# Shaping a nanobody against a SUF system protein

The surface this nanobody covers is a largely nonpolar patch, made of loops and helical segments, on the FeS assembly SUF system protein from a Lentisphaeria bacterium.

Target sequence: MITKKQEAVEVEEEIVLTKEGLYDVIRPVIDPDIGISIVDLGLIYDILIEDSGMIEVEMTMTTPACPYGPQLVGEVEYMLRQTKGVTDVHVEIVWDPPWSIDKMDEATRLNLGLDL

Starting nanobody: QVQLVETGGGSVQAGDSLTLSCAASERLSSFLVMGWYRQVPGKEREPVAALLIANDITNYADSVEGRFTISRDNAKNTMYLRMSSLKPEDTAVYYCAAISRRDPLFEIRYWGQGTQVTVSS

Predicted structure:
Amino acid sequence: MITKKQEAVEVEEEIVLTKEGLYDVIRPVIDPDIGISIVDLGLIYDILIEDSGMIEVEMTMTTPACPYGPQLVGEVEYMLRQTKGVTDVHVEIVWDPPWSIDKMDEATRLNLGLDL
Amino acid sequence: QVQLVETGGGSVQAGDSLTLSCAASERLSSFLVMGWYRQVPGKEREPVAALLIANDITNYADSVEGRFTISRDNAKNTMYLRMSSLKPEDTAVYYCAAISRRDPLFEIRYWGQGTQVTVSS
């Protein structure tokens, strides 16, 4: 009797947050002006995962005049907060370096004819 | 069914300027990207300039940057390529192209017929 219970129950479902995984979580977020994922556009400069599960995101916009900044921030926060293992999310809009075409994902640039 | 028509090609001397036009059969806002390509006989068509329609972000091939300028006139459904300081190596057939905003694969679906540009030494 026994043994099967104590162990098979091992806590194997350890939540492992990865930068790549969090990029994939927010990839469905679309820039409403351009119609392309904010990840594929290169609007996400960095995602930092703290030991506590707090997520810090550096993101930018294609232009400072973009009226959709607050909406996109809210969508990123929402998607990340729904991710198991995430305890909090802070998104910072940064303008340095300014966004440029070369920030865009290479495959996306090629498909759009922008890899000049 | 979208149609693109290039005009404005011709023969010029090195150092001259020329402006190409690309008239679209519908509003430019229906496109995601519009651009210019060129082809020399026996070679593949190569990109020259591209315009992201939503916010007018442009990109240029290294060989033309600083000399060529892409622009548009929404009221006329027309995109332009202003070519200055032309060189003999700019001699080619120039095509405009467009990607629809609704294209799920973001592929160029529409091409013009081409217009010849010839630059003599």
């Amino acid at each position: 009797m026994i043994t099967k219970k104590q162990e098979a129950v091992e806590v194997e479902e350890e939540i492992v947050l990865t930068k790549e995984g969090l990029y994939d979580v927010i990839r469905p977020v679309i820039d409403p002006d351009i119609g392309i994922s904010i990840v594929d556009l290169g609007l996400i400069y960095d995602i930092l995962i703290e030991d506590s599960g707090m997520i810090e995101v550096e993101m930018t916009m294609t232009t400072p005049a973009c009226p959709y900044g607050p909406q996109l921030v809210g969508e990123v926060e929402y998607m990340l907060r729904q991710t198991k293992g995430v305890t909090d999310v802070h998104v910072e809009i940064v303008w340095d370096p300014p966004w440029s075409i070369d920030k865009m994902d290479e495959a996306t640039r090629l498909n759009l004819g922008l890899d000049l | 069914q979208v149609q693109l028509v290039e005009t404005g090609g011709g023969s010029v001397q090195a150092g001259d300027s020329l402006t190409l036009s690309c008239a679209a059969s519908e509003r430019l806002s229906s496109f995601l990207v519009m651009g210019w390509y060129r082809q020399v006989p026996g070679k593949e068509r190569e990109p020259v300039a591209a315009l992201l329609i939503a916010n007018d972000i442009t990109n240029y091939a290294d060989s033309v940057e600083g000399r060529f300028t892409i622009s548009r006139d929404n009221a006329k459904n027309t995109m332009y390529l202003r070519m200055s300081s032309l060189k003999p190596e700019d001699t080619a057939v120039y095509y405009c192209a467009a990607i629809s905003r609704r294209d799920p694969l973001f592929e160029i679906r529409y091409w013009g017929q081409g217009t010849q540009v010839t630059v003599s030494s």

However believable they look, all the structures and binding effects here are computed rather than measured. Each mutant is made from, and compared with, the incumbent, meaning the best design so far. Target residues are always marked as such, and all others belong to the nanobody. Numbering is sequential along each chain, with no antibody scheme applied.

## The CDR2 contacts

What does N59Y do in CDR2?

Prediction: It is expected to reduce affinity. N59 hydrogen-bonds to the backbone of target L114 and rests against target L116. Tyrosine may forfeit that bond, but the mutant cannot be placed reliably, so the cause is uncertain.

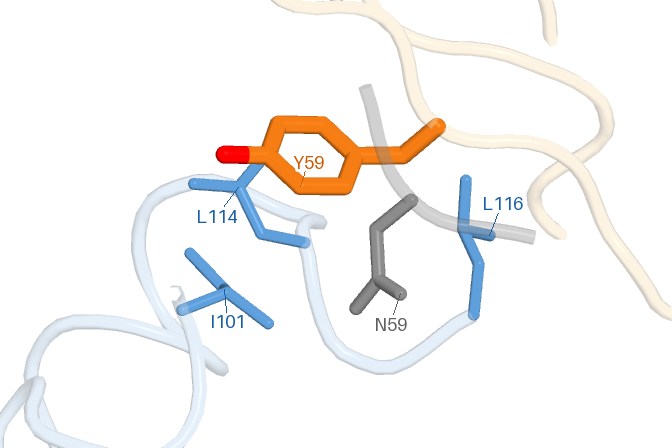
N59Y is shown near target I101, L114 and L116, with the old side chain gray, the new one orange and the target residues blue. Only one of the repeated predictions is pictured each time, with dashes for its possible hydrogen bonds; the text goes by what most predictions agree on, which may be fewer bonds.

What about N59R together with I99L in CDR3?

Prediction: Affinity is expected to stay about the same, and the starting design remains the incumbent. The changes replace the partner of target L114 and an isoleucine lying against target L112. With no dependable model of the mutant, the new contacts are unknown.

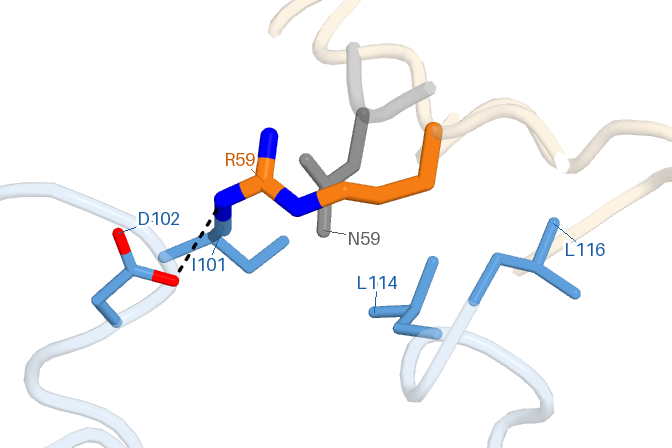
N59R is shown with target I101, D102, L114 and L116.

How does N55L fare in CDR2?

Prediction: This change is expected to enhance affinity greatly, and it is carried forward. N55 only grazes target I34 and T62, whereas leucine sits against both and reaches target W99. A nonpolar side chain probably buries this greasy spot better than an amide can. Nearby, L52 trades contact with target I34 for target L114.

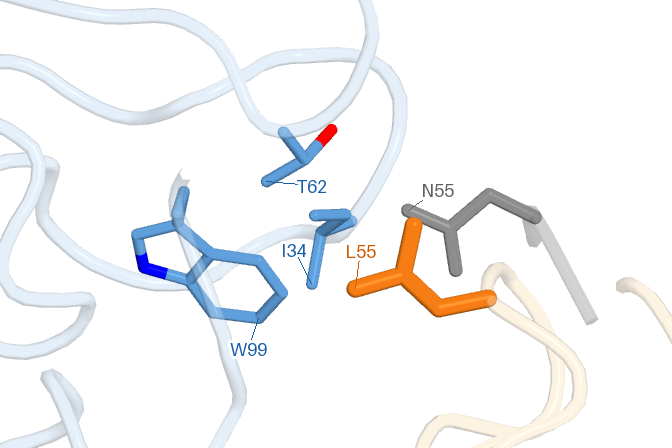
N55L is shown with target I34, T62 and W99.

What happens with L55D at the same position?

Prediction: Aspartate is expected to reduce affinity sharply, so leucine stays. D55 still touches target I34 and forms a hydrogen bond with target T62, but it loses target W99 and lies close to the negative charge of target D33. Repulsion and lost packing likely outweigh the new bond.

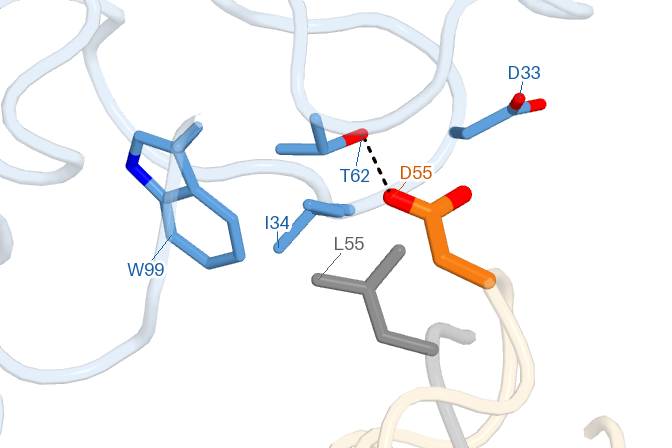
L55D is shown with target D33, I34, T62 and W99.

## Around target L112 and L114

What follows from V33L in CDR1 plus F106M in CDR3?

Prediction: The pair is expected to reduce affinity greatly and is dropped. L33 keeps target L112 and adds target L114, which L52 loses. M106 keeps target L112, but its backbone no longer hydrogen-bonds to target N111. Crowding at 33 or loss of the ring at 106 could be responsible.

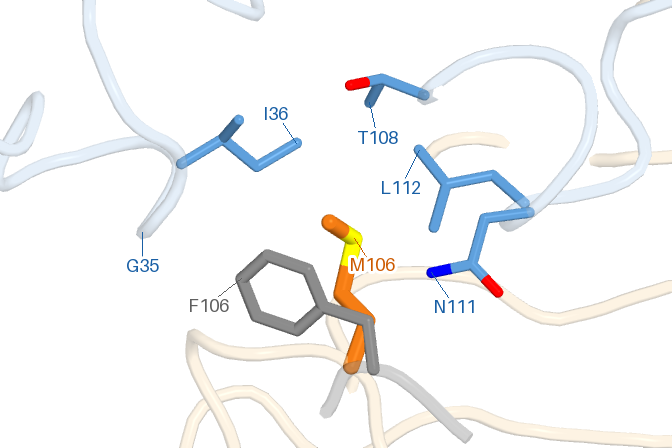
F106M is shown with target G35, I36, T108, N111 and L112.

What does N59Y do alongside R101K in CDR3?

Prediction: Together they are expected to enhance affinity, and both join the incumbent. Y59 gives up its hydrogen bond but still lies against target L114 and L116. R101 bonds to the backbones of target P32 and D33, and lysine keeps only the latter. L32 shifts from target I34, I36 and L112 to target G35. These contacts do not readily explain the gain. N59Y alone fares worse in the starting design, so either lysine or the L55 background may matter.

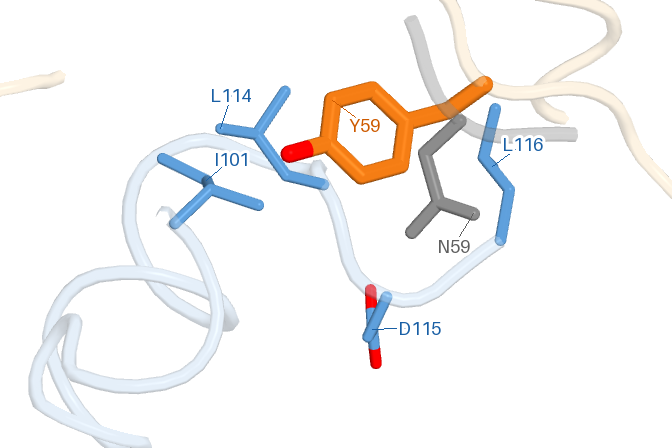
N59Y is shown with target I101, L114, D115 and L116.

What is the effect of L52A in CDR2?

Prediction: It is expected to reduce affinity severely. Leucine spans target I101 and L114, while alanine reaches only target L114. The short side chain probably leaves a gap between these nonpolar residues.

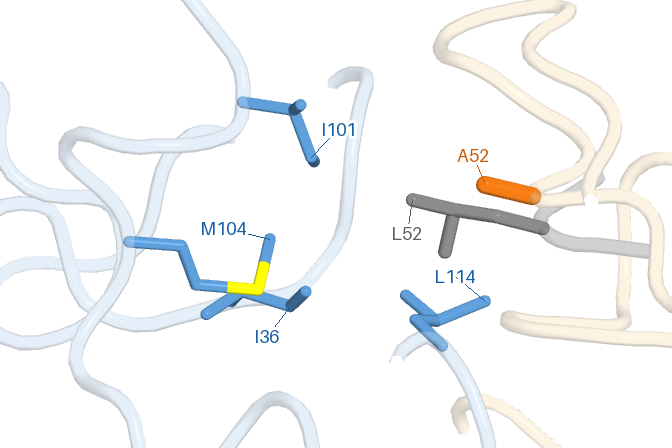
L52A is shown with target I36, I101, M104 and L114.

How do L52E and I57F fare together in CDR2?

Prediction: A large reduction in affinity is expected. Both original residues touch target I101, and L52 also meets target L114. The mutant has no trustworthy placement. Burying a charge here is plausibly costly, though the phenylalanine may contribute too.

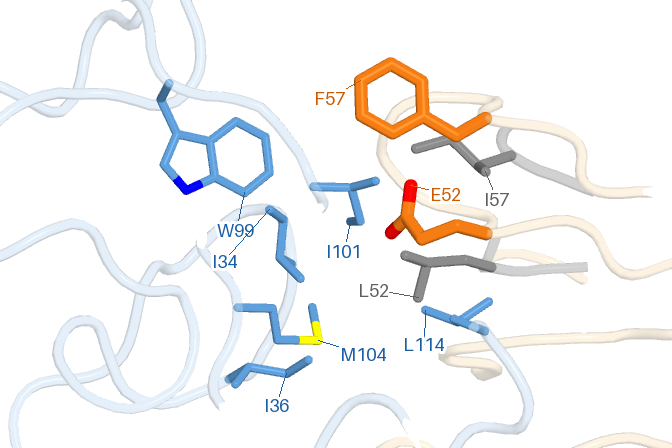
L52E and I57F are shown with target I34, I36, W99, I101, M104 and L114.

And L52Y on its own?

Prediction: This too is expected to reduce affinity greatly, so L52 stays. Tyrosine's contacts cannot be assigned with confidence. Taken with alanine, the result suggests that the space by target I101 and L114 suits a medium-sized nonpolar side chain.

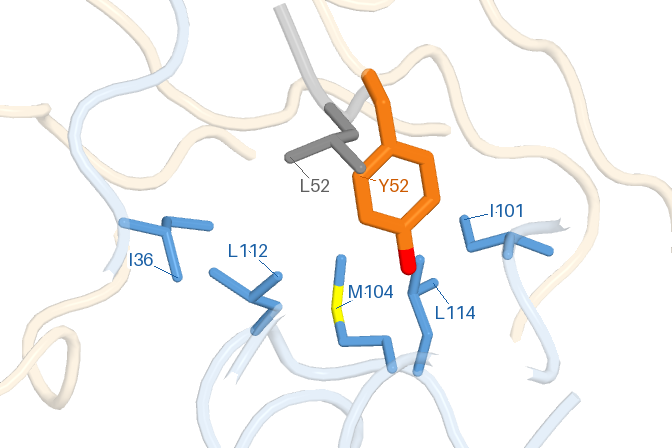
L52Y is shown with target I36, I101, M104, L112 and L114.

## Around target W99 and I101

What comes of V33W in CDR1 with L55F in CDR2?

Prediction: The combination is expected to reduce affinity steeply. In the incumbent, V33 nestles against target L112 and L114, and L55 against target I34 and W99. The aromatic rings may overfill these sites, but there is no reliable structure to check.

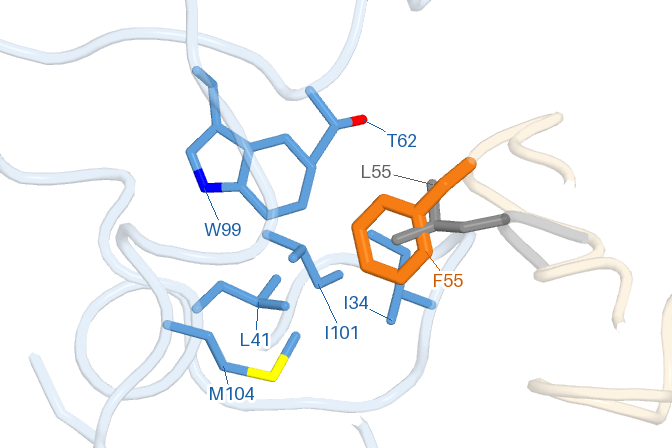
L55F is shown with target I34, L41, T62, W99, I101 and M104.

What if V33I accompanies L55F instead?

Prediction: Again a large reduction in affinity is expected, and the mutant's placement is uncertain. Isoleucine adds just one carbon beside target L112 and L114, which casts suspicion on the shared L55F. Neither change is tested alone, however. The incumbent keeps V33 and L55.

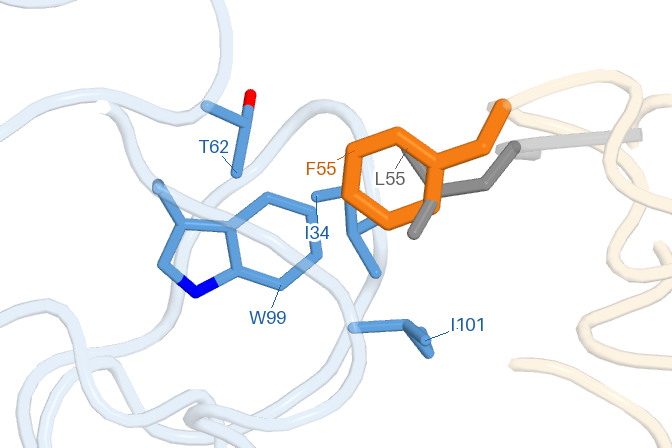
L55F is shown with target I34, T62, W99 and I101.

What does I57R do in CDR2?

Prediction: Arginine is expected to reduce affinity and is not kept. Both side chains touch target I101, and L32 even regains target I36 and L112, so the contacts leave the loss unexplained. A compact, uncharged side chain may simply suit this nonpolar neighbour better.

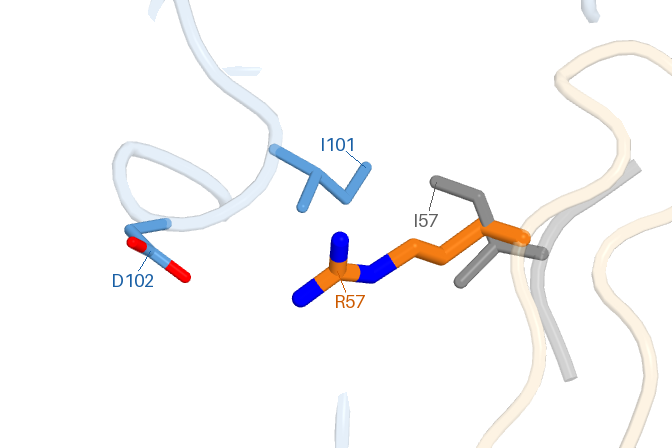
I57R is shown with target I101 and D102.

## The target loops bearing I34 and L114

How does K101W fare in CDR3?

Prediction: It is expected to reduce affinity greatly, so lysine stays. K101 hydrogen-bonds to the backbone of target D33. A bulky, rigid indole may be unable to reproduce that contact, although the mutant yields no convincing bound structure.

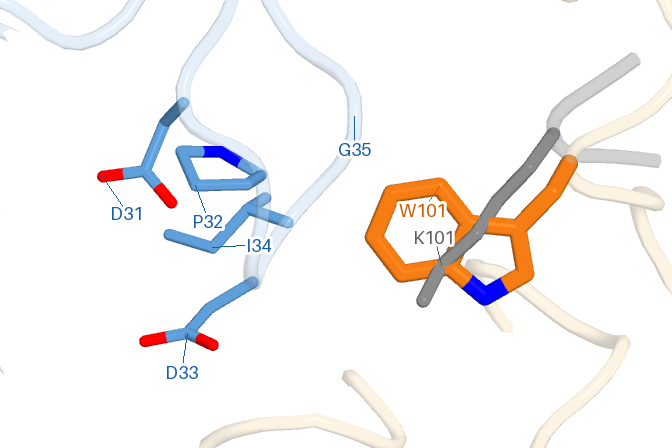
K101W is shown with target D31, P32, D33, I34 and G35.

What about Y59L in CDR2?

Prediction: Leucine is expected to enhance affinity and enters the incumbent. Like tyrosine, it lies against target L114 and L116. Elsewhere, I57 gains target W99, and L32 exchanges target G35 for target I36 and L112. The smaller nonpolar side chain may let the whole interface settle more snugly.

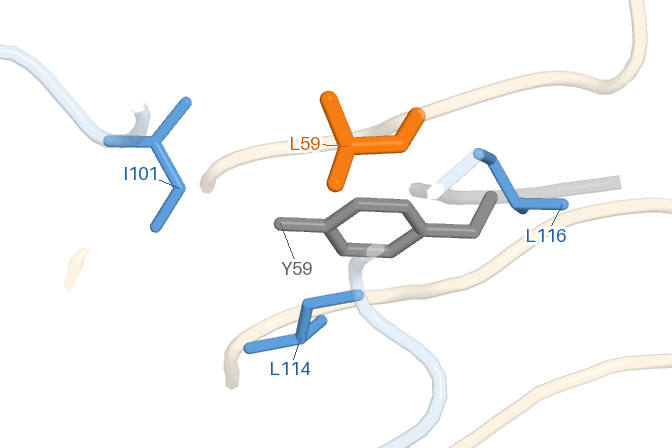
Y59L is shown with target I101, L114 and L116.

What happens when L55N and K101R restore two starting residues?

Prediction: They are expected to reduce affinity sharply, and neither is kept. N55 loses target W99 and merely brushes target I34 and T62, while L52 loses target L114. At 101, both lysine and arginine only skim the loop around target D33 in this comparison. Given the effect of N55L alone, losing leucine is the likelier cause.

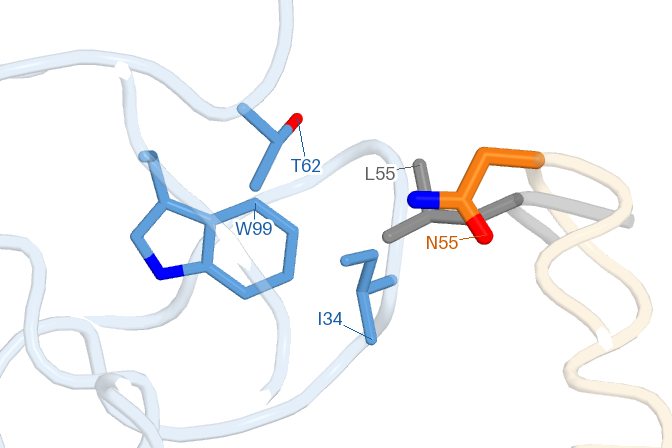
L55N is shown with target I34, T62 and W99.

What do L32F in CDR1 and I53V in CDR2 do together?

Prediction: This mutant is expected to enhance affinity and becomes the incumbent. F32 keeps target I36 and L112 and adds target G35, while F106 gains packing against target T108 and N111. Neither residue at 53 touches the target consistently. The broader ring at 32 is a plausible explanation, but an indirect effect of valine cannot be excluded.

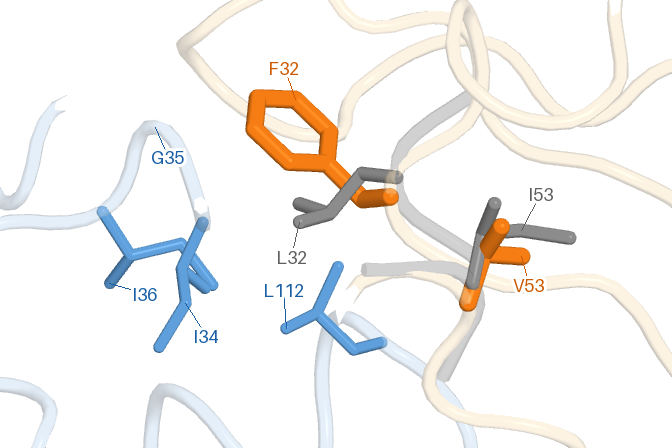
L32F and I53V are shown with target I34, G35, I36 and L112.

## The interface as a whole

The best design carries L32F, I53V, N55L, N59L and R101K. Its interface is modelled with confidence, and the changes together are expected to enhance affinity greatly over the start.

Final nanobody: QVQLVETGGGSVQAGDSLTLSCAASERLSSFFVMGWYRQVPGKEREPVAALLVALDITLYADSVEGRFTISRDNAKNTMYLRMSSLKPEDTAVYYCAAISKRDPLFEIRYWGQGTQVTVSS

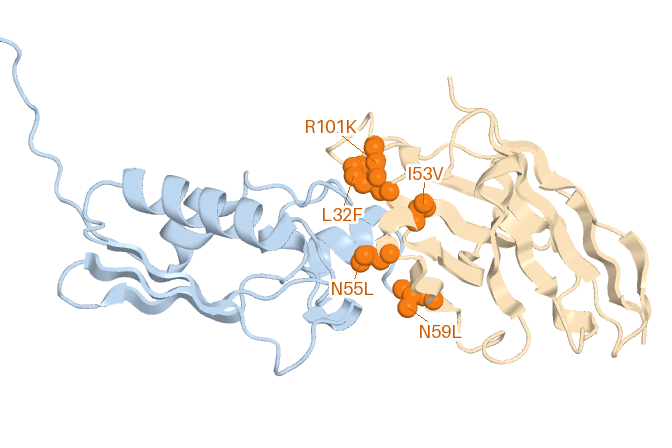
The final complex is shown with the target pale blue, the nanobody pale orange and the side chains that differ from the start as orange spheres.

The predictions favor medium-sized aliphatic side chains across CDR2: L55 against target I34, T62 and W99, L52 against target L114, I57 against target W99 and I101, and L59 against target L114 and L116. The largest single-change effects here are at 52 and 55.

Around target L112, the favored design gathers V33, I99 and the rings of F32 and F106, though these positions are only tested in paired changes. Polar contacts go to the target's backbone, from K101 to target D33 and from R109 to target N111.

The predictions argue against asparagine or aspartate at 55, alanine or tyrosine at 52, arginine at 57 and tryptophan at 101. Less directly, they also discourage a charge at 52, phenylalanine at 55 and anything larger than valine at 33. On this surface, they favor a close nonpolar fit over sheer bulk.